Side-chain changes in a minibinder against a Chishuiella universal stress protein

The target was a nucleotide-binding universal stress protein of the UspA family from Chishuiella, possibly a single domain of it. Its site comprised I47, L50, L51, F52, K55, L96, Y97 and N100 in helices, together with N45, F53, S54, P91, F92 and R94 in loops. All structures and binding outcomes described here came from computation, not experiment.

Target sequence: MNGNKRVFIPTDFSIQSLSVINQLVKESSNTVFDIVLIHGYQPSNTITDLLFFSKNKMIEKLQKSAFVKAYEVIKNANQSTISSIKLDIIPFKRNLYIKNFFENSNIDSFIIPSTQQFHFESKNSFDLIPYIKKSRIPVKEILVNENISGLGYTEIIDELFIAKSTL

Starting binder sequence: SIAEEKIVERIIRIYKRMIRFLKRKLAKSGGEEGERVQKQLDTAIMKYYLMKGKLLILKEDRRKEEARRNN

Co-folded model of the target and the binder:
């Protein structure tokens, strides 16, 4: 069963990071995707913290309801093209580990935005783009609407208005 | 430290055995039990890799410390 393309997309858990999915669907015809949203998060390097680390609990901490609603809307609007959207954490910031993770994940390609402006709320989060570009796995860069005055600019303006109204 | 490395090595061996056991159990399971075993297997594999990564760091740090002391 191999008609679906399994694609990995880095996220900072912002709504803007999901814009590549909309554009990917628009640029693709006759392709069905299994999407894995990936986020780098290095827990403390103690044996105890590593033993008790939970990807699911960390995803629950990092994702906000607006992000969850956004990807559910995208998936529901594109059911014929998107078979699944899943989240995963890469929990160790080392070249060899990340390379092995990618090689064992059955990745058909990475999809990344042509501009890379991730904003991490946690100090333990780390940027996966350099590791993606070092891999031998195909990488597709996609131009997203936020670069052309899309939704990203509107959300930034809204955040500025919110900050001013609380002063 | 060498003691910490030995603890991590033991943990790695435990997860390696657990992975083999869970793979055999998964092959005999279906339905809700199969889904439950798959989740257990995925967690064990993640922990195995986390501990392998920790071990590499511990060995690298010890080699660097030994090199400094020998100079």
């Amino acid at each position: 069963m191999n008609g679906n393309k399994r694609v990995f997309i880095p996220t900072d858990f912002s709504i803007q990071s999901l814009s590549v999915i909309n554009q990917l669907v628009k640029e693709s015809s006759n392709t069905v995707f299994d999407i894995v949203l990936i986020h780098g998060y290095q827990p403390s390097n103690t044996i105890t913290d590593l033993l008790f680390f939970s990807k699911n609990k960390m995803i629950e901490k990092l994702q906000k309801s607006a992000f969850v609603k956004a990807y559910e809307v995208i998936k529901n609007a594109n059911q014929s093209t998107i078979s699944s959207i899943k989240l995963d954490i890469i929990p160790f910031k080392r070249n060899l580990y990340i390379k092995n993770f990618f090689e064992n994940s059955n990745i058909d390609s990475f999809i990344i935005p042509s501009t890379q402006q991730f904003h991490f709320e946690s100090k333990n989060s780390f940027d996966l783009i350099p590791y993606i570009k070092k891999s031998r796995i195909p990488v597709k860069e996609i131009l997203v609407n936020e670069n052309i005055s899309g939704l990203g600019y509107t959300e930034i303006i809204d955040e500025l208005f919110i900050a001013k109204s609380t002063l | 430290s060498i003691a910490e490395e030995k603890i991590v090595e033991r943990i790695i061996r435990i997860y390696k055995r657990m992975i083999r056991f869970l793979k055999r159990k998964l092959a005999k399971s279906g339905g809700e039990e199969g889904e439950r075993v798959q989740k257990q297997l995925d967690t064990a594999i993640m922990k195995y890799y986390l501990m392998k990564g920790k071990l590499l760091i511990l060995k690298e740090d010890r080699r660097k410390e030994e090199a400094r002391r020998n100079n």

The 71-residue binder met the target with two helices. Each variant was made from the best design so far, called the baseline, and compared with it. Substitutions always refer to the binder.

T43S altered a helix 2 threonine that had no steady contact with the target. With this substitution, the binder's predicted hold was essentially unchanged. Serine made no lasting contact either, so the missing methyl group seemed to matter little. The starting design remained the baseline.

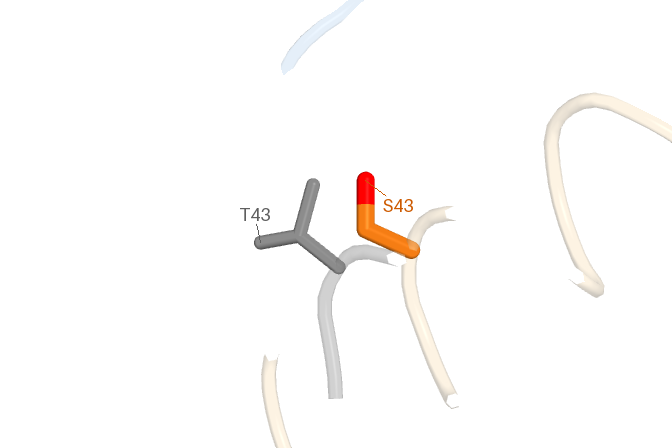
T43S, with no target residue near enough to draw; close-ups show the old side chain in gray, the new one in orange and target residues in blue. These views use one predicted model apiece and draw its polar contacts as dashes; the description keeps to bonds found in a majority of the models.

Y15L replaced a helix 1 tyrosine that lay against target L51. Per the model, it probably enhanced recognition of the target. Leucine itself had no steady contact, but binder I7 now met target I47, binder M46 met target S54, and binder L56 met target L96. Contacts with target F53 by binder M46 and K47 were lost, as was that of binder Y49 with target Y97. Removing the bulky ring may have let the helices settle more favorably. This variant became the baseline.

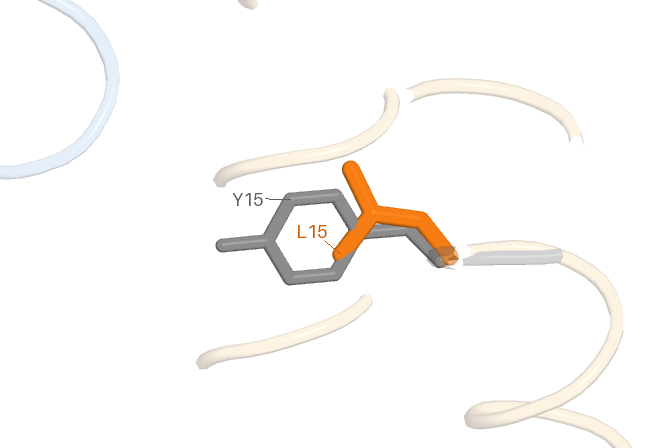
Y15L, with the old binder laid onto the new pose and no target residue close enough to show.

I11V shortened a helix 1 side chain resting on target L51. Following this change, the target was expected to be bound about as well as by the baseline. Valine still reached L51, suggesting that a slightly smaller branched hydrophobic residue sufficed. It was not carried forward.

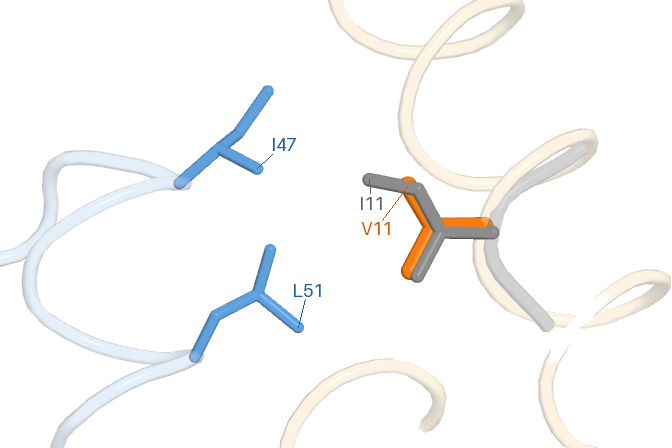
I11V beside target I47 and L51.

E4D/K54E changed a helix 1 glutamate that grazed target I47 and a helix 2 lysine that hydrogen-bonded to the backbone of target N45 while lying against target L50. With the pair, the predicted hold loosened greatly, and the baseline stood. The model could not place the binder reliably. Glutamate cannot donate lysine's hydrogen bond, which offers one explanation, although neither substitution was tried alone.

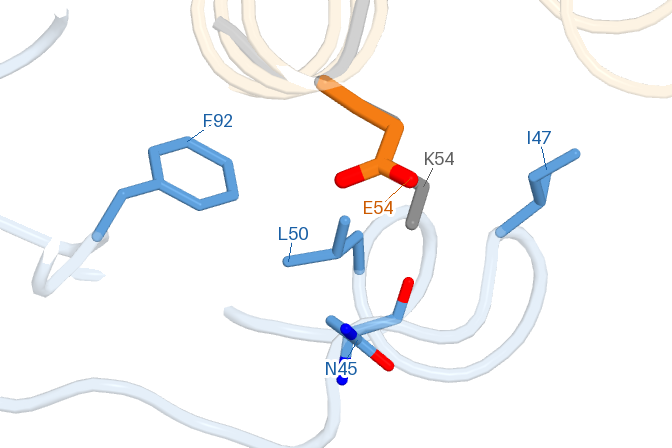
K54E near target N45, I47, L50 and F92, with the variant laid onto the earlier design's pose.

G53P/K54R changed the same lysine and the adjacent glycine, which lightly touched target F92 and Y97. Per the model, the pair probably impaired recognition severely, and it was discarded. Again no dependable pose emerged. Proline tends to disrupt a helix, and arginine keeps the charge but has a broader tip, so either could have been responsible.

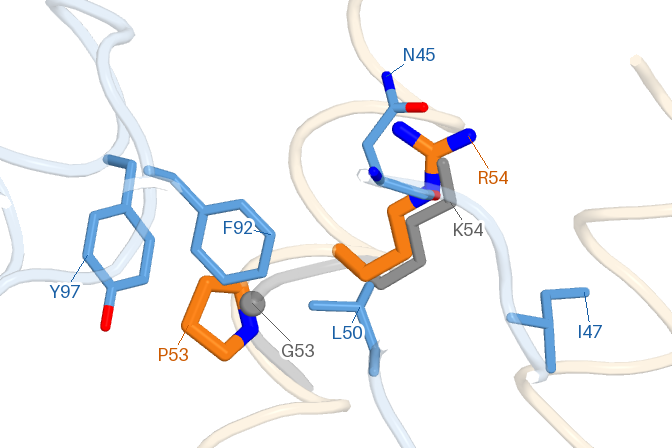
G53P/K54R near target N45, I47, L50, F92 and Y97, with the variant laid onto the earlier design's pose.

I11L/L56V altered the isoleucine on target L51 and a helix 2 leucine that lay against target L96 and Y97. The target was predicted to be bound far worse than by the baseline. L11 only brushed target I47, and V56 had no steady partner. Both residues stayed hydrophobic, but their new shapes apparently fitted the surface poorly. The pair was rejected.

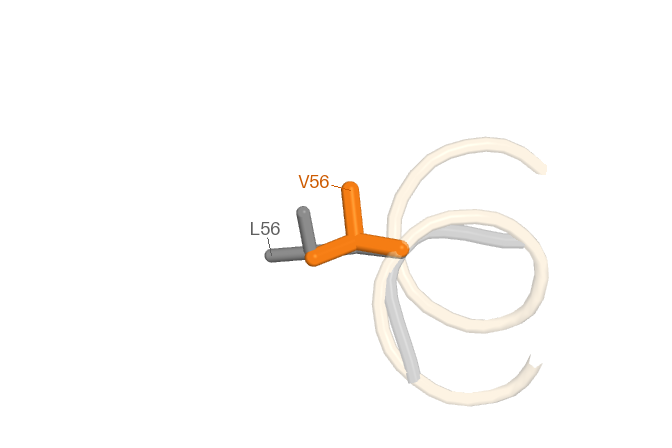
L56V, with the old binder laid onto the new pose and no target residue within drawing range.

I7T/D61E changed a helix 1 isoleucine touching target I47 and a helix 2 aspartate that formed a salt bridge with target R94. The modelled hold loosened, so the baseline stayed. Threonine still touched I47, but glutamate lost the bridge, and binder L56 left target L96 and Y97. A more polar residue on I47 or a longer acid beside R94 could each have contributed.

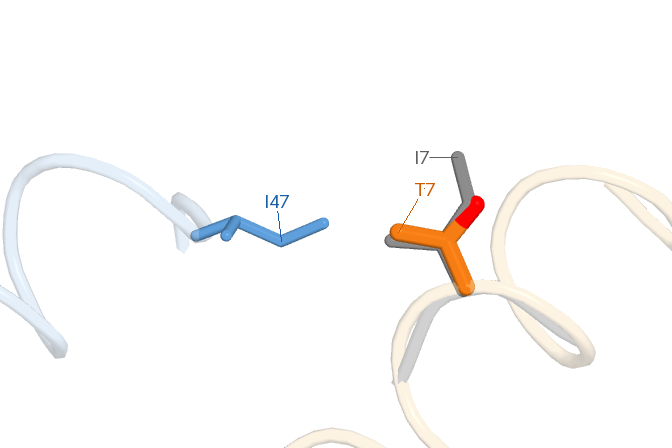
I7T beside target I47, with the old binder laid onto the new pose.

M51Y replaced a helix 2 methionine nestled against target L50 and L51. Per the model, it probably impaired recognition greatly. Tyrosine hydrogen-bonded to the backbone of target I47 and L51 and touched target I47 and L50, but the pose shifted and binder I11 lost target L51. The rigid ring probably could not fit where flexible methionine had, and the new hydrogen bonds did not compensate. Methionine was retained.

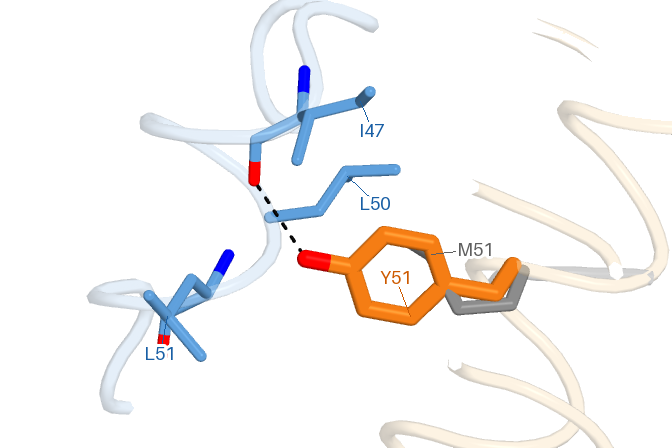
M51Y among target I47, L50 and L51, with the old binder laid onto the new pose.

L56F put an aromatic ring in place of the leucine on target L96 and Y97. The target was expected to be bound much worse than by the baseline. Phenylalanine merely skimmed target R94, binder I57 lost target F92, and binder E60 lost its salt bridge to R94. The ring seemed unable to occupy leucine's place, disturbing its neighbors too, and it was not adopted.

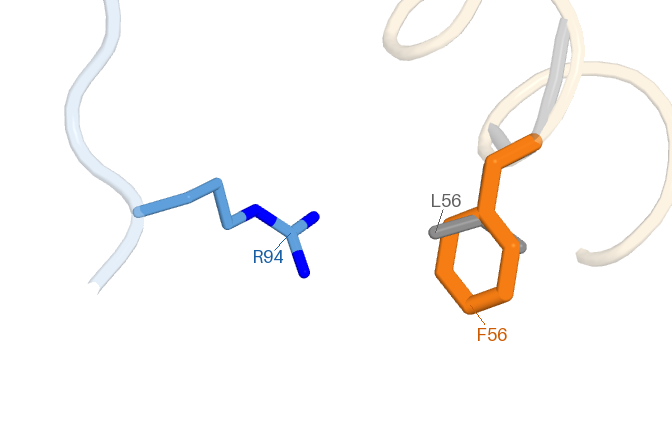
L56F near target R94, with the old binder laid onto the new pose.

K25E reversed a helix 1 charge that had no lasting contact with the target. The predicted hold was about the same. Glutamate also stayed clear of the target, which probably explained the tolerance, and an added contact between binder K47 and target L51 brought no evident benefit. The baseline was unchanged.

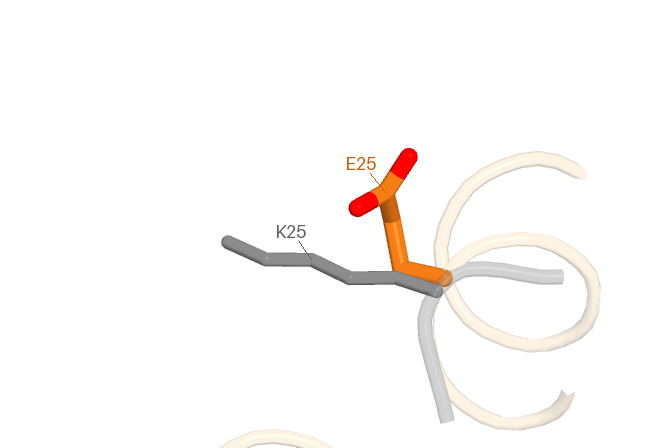
K25E, with no target residue near enough to draw.

L56V, this time alone, shortened the leucine on target L96 and Y97. Per the model, it probably impaired recognition, and it was set aside. Valine reached neither residue, and the bridge from binder E60 to target R94 disappeared. With both smaller and larger replacements faring badly, the position appeared to need leucine's particular reach and shape. The setback was milder than with I11L/L56V, suggesting that I11L had added harm in that pair.

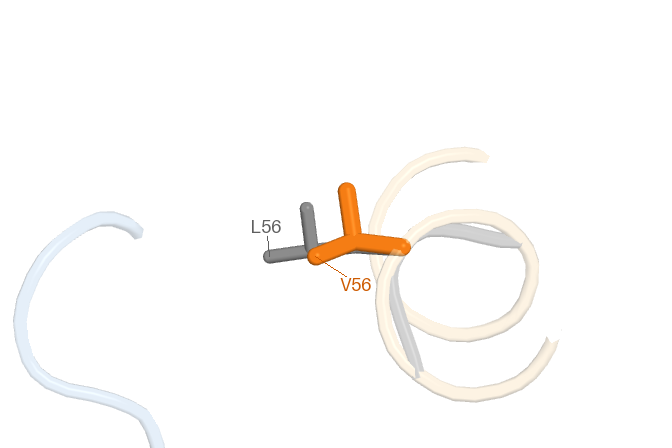
L56V, with the old binder laid onto the new pose and no target residue close enough to show.

M46I replaced a helix 2 methionine lying against target S54 and K55. Following it, the target was predicted to be bound far worse than by the baseline. Isoleucine touched target F53, K55 and P91, but binder I11 lost target L51 and binder L56 lost target L96 and Y97. Branching close to the backbone may have forced a local fit at the expense of packing elsewhere. The variant was dropped.

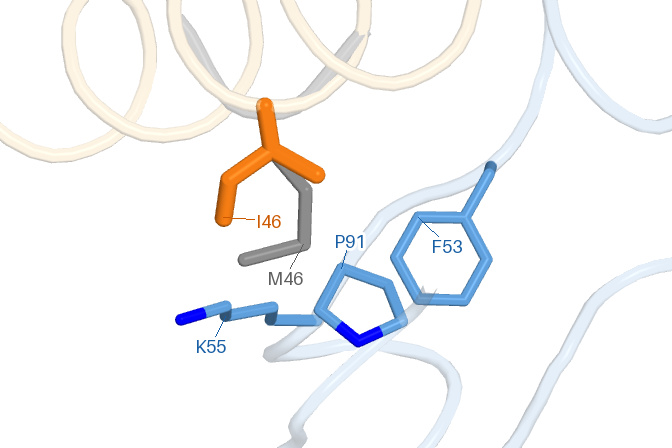
M46I with target F53, K55 and P91, the old binder laid onto the new pose.

I2L/M46Q changed that same methionine and a helix 1 isoleucine with no steady target contact. With the pair, the predicted hold tightened. L2 remained out of contact, while Q46 lay against target K55 and hydrogen-bonded to its backbone. Glutamine is flexible and unbranched near the backbone, like methionine, but adds a polar amide. That made it the likelier contributor, though no variant separated the two substitutions. Both entered the new baseline.

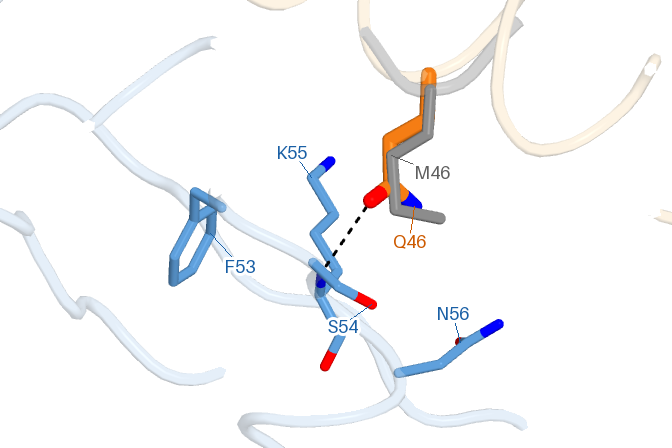
M46Q beside target F53, S54, K55 and N56.

I11K/K54W replaced the isoleucine on target L51 and the lysine that engaged target N45 and L50. Per the model, the pair probably impaired recognition severely. K11 still touched L51, and W54 lay against target L50 and F92, but the N45 hydrogen bond was gone and binder L56 lost target Y97. The lost bond, tryptophan's bulk or a charge beside hydrophobic L51 could each have been costly. Neither substitution was kept.

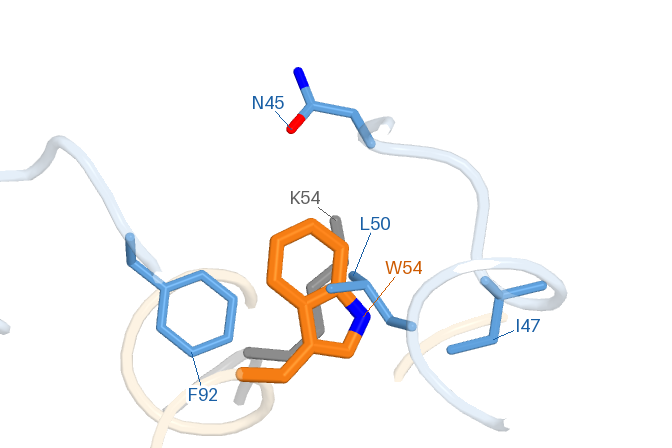
K54W among target N45, I47, L50 and F92.

A3P/K23R altered two helix 1 residues without steady target contacts. The target was expected to be bound about as well as by the baseline, which stayed in place. Neither new residue engaged the target, and proline is usually easier to accommodate at the start of a helix than in its middle.

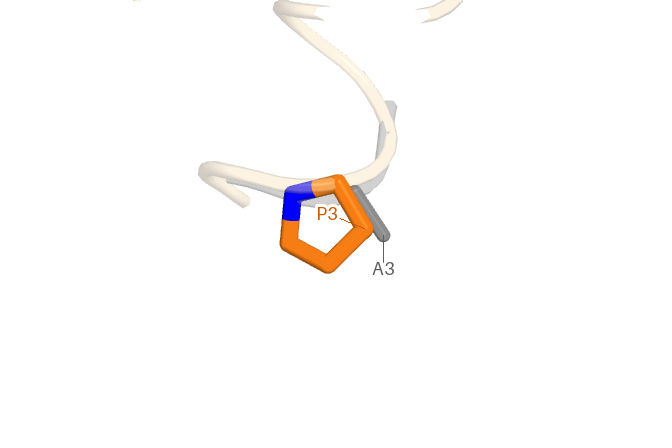
A3P, with no target residue within drawing range.

F21Y added a hydroxyl to a helix 1 ring that lacked a steady target partner. The computed hold was essentially unchanged. Tyrosine found no partner on the target either, so the hydroxyl apparently offered nothing, and the baseline stood.

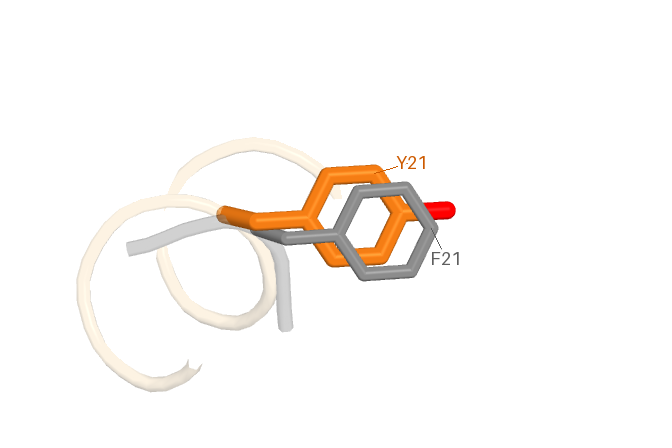
F21Y, with no target residue close enough to show.

E35R/Y49D changed two helix 2 residues, neither in steady contact with the target in the baseline. Per the model, the pair probably left recognition intact. Both replacements stayed off the target, consistent with Y49 having lost its contact with target Y97 after Y15L. They were not carried forward.

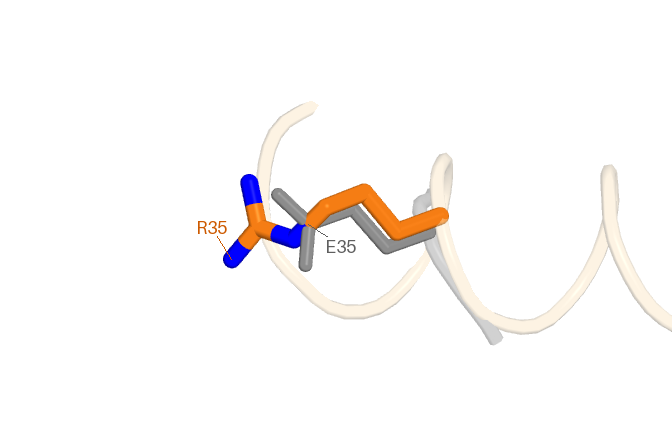
E35R, with no target residue near enough to draw.

A3P was then tried alone, at an alanine with no lasting target contact. The target was predicted to be bound about as well as by the baseline. Proline made no contact and seemed harmless so near the chain's start, but alanine stayed.

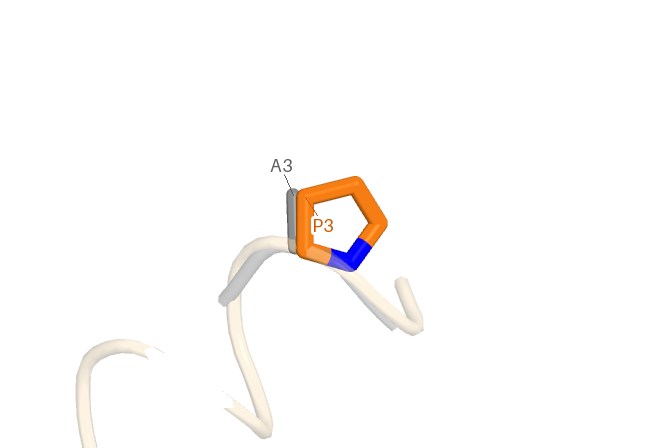
A3P, with no target residue close enough to show.

K23R alone exchanged a lysine away from the interface for arginine. The modelled hold was about the same, and the baseline remained. Arginine preserved the charge and made no steady contact, in keeping with the paired result.

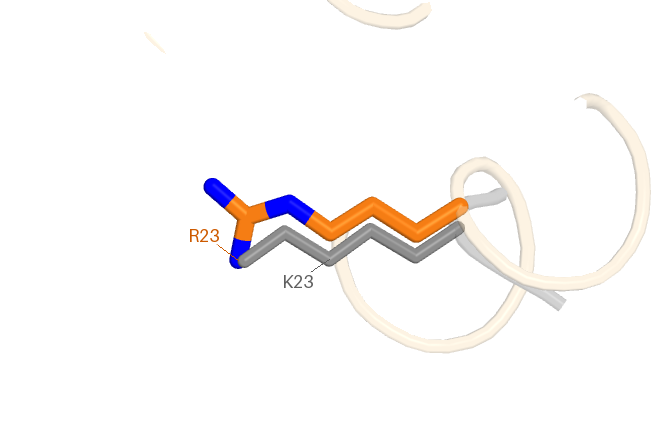
K23R, with no target residue within drawing range.

The best design overall carried I2L, Y15L and M46Q. It was predicted to bind far better than the starting design, with a confidently modelled interface.

Final binder sequence: SLAEEKIVERIIRILKRMIRFLKRKLAKSGGEEGERVQKQLDTAIQKYYLMKGKLLILKEDRRKEEARRNN

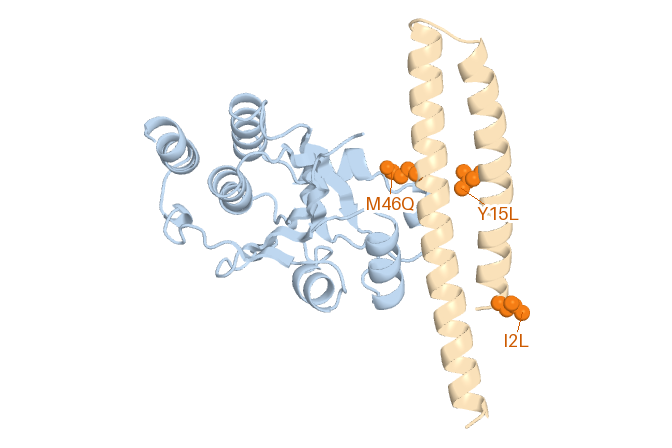
The final complex, with the target in pale blue, the binder in pale orange and side chains that differ from the start as orange spheres.

The predictions favored a binder that covered the target's hydrophobic patches with aliphatic side chains. Binder I7 and V8 met target I47, isoleucine or valine at binder position 11 met target L51, and flexible M51 lay across target L50 and L51. Binder L50 covered target F53 and P91, binder I57 met target F92 and R94, and binder position 56 needed leucine to reach target L96 and Y97. Leucine was preferred to tyrosine at binder position 15, even without a direct contact.

The favored polar contacts were hydrogen bonds from binder Q46, K47 and K54 to the backbone of target K55, L51 and N45, respectively, and salt bridges from binder E60 and D61 to target R94. Binder K64 placed a like charge near R94, but no variant tested it. The predictions argued against the aromatic rings tried at binder positions 51 and 56, valine at 56 and isoleucine at 46. They also advised caution with K54, since every variant replacing it fared far worse, although always alongside another substitution. Changes confined to residues away from the target made little predicted difference, and new local contacts did not help when established ones were lost in exchange for a poorer overall fit.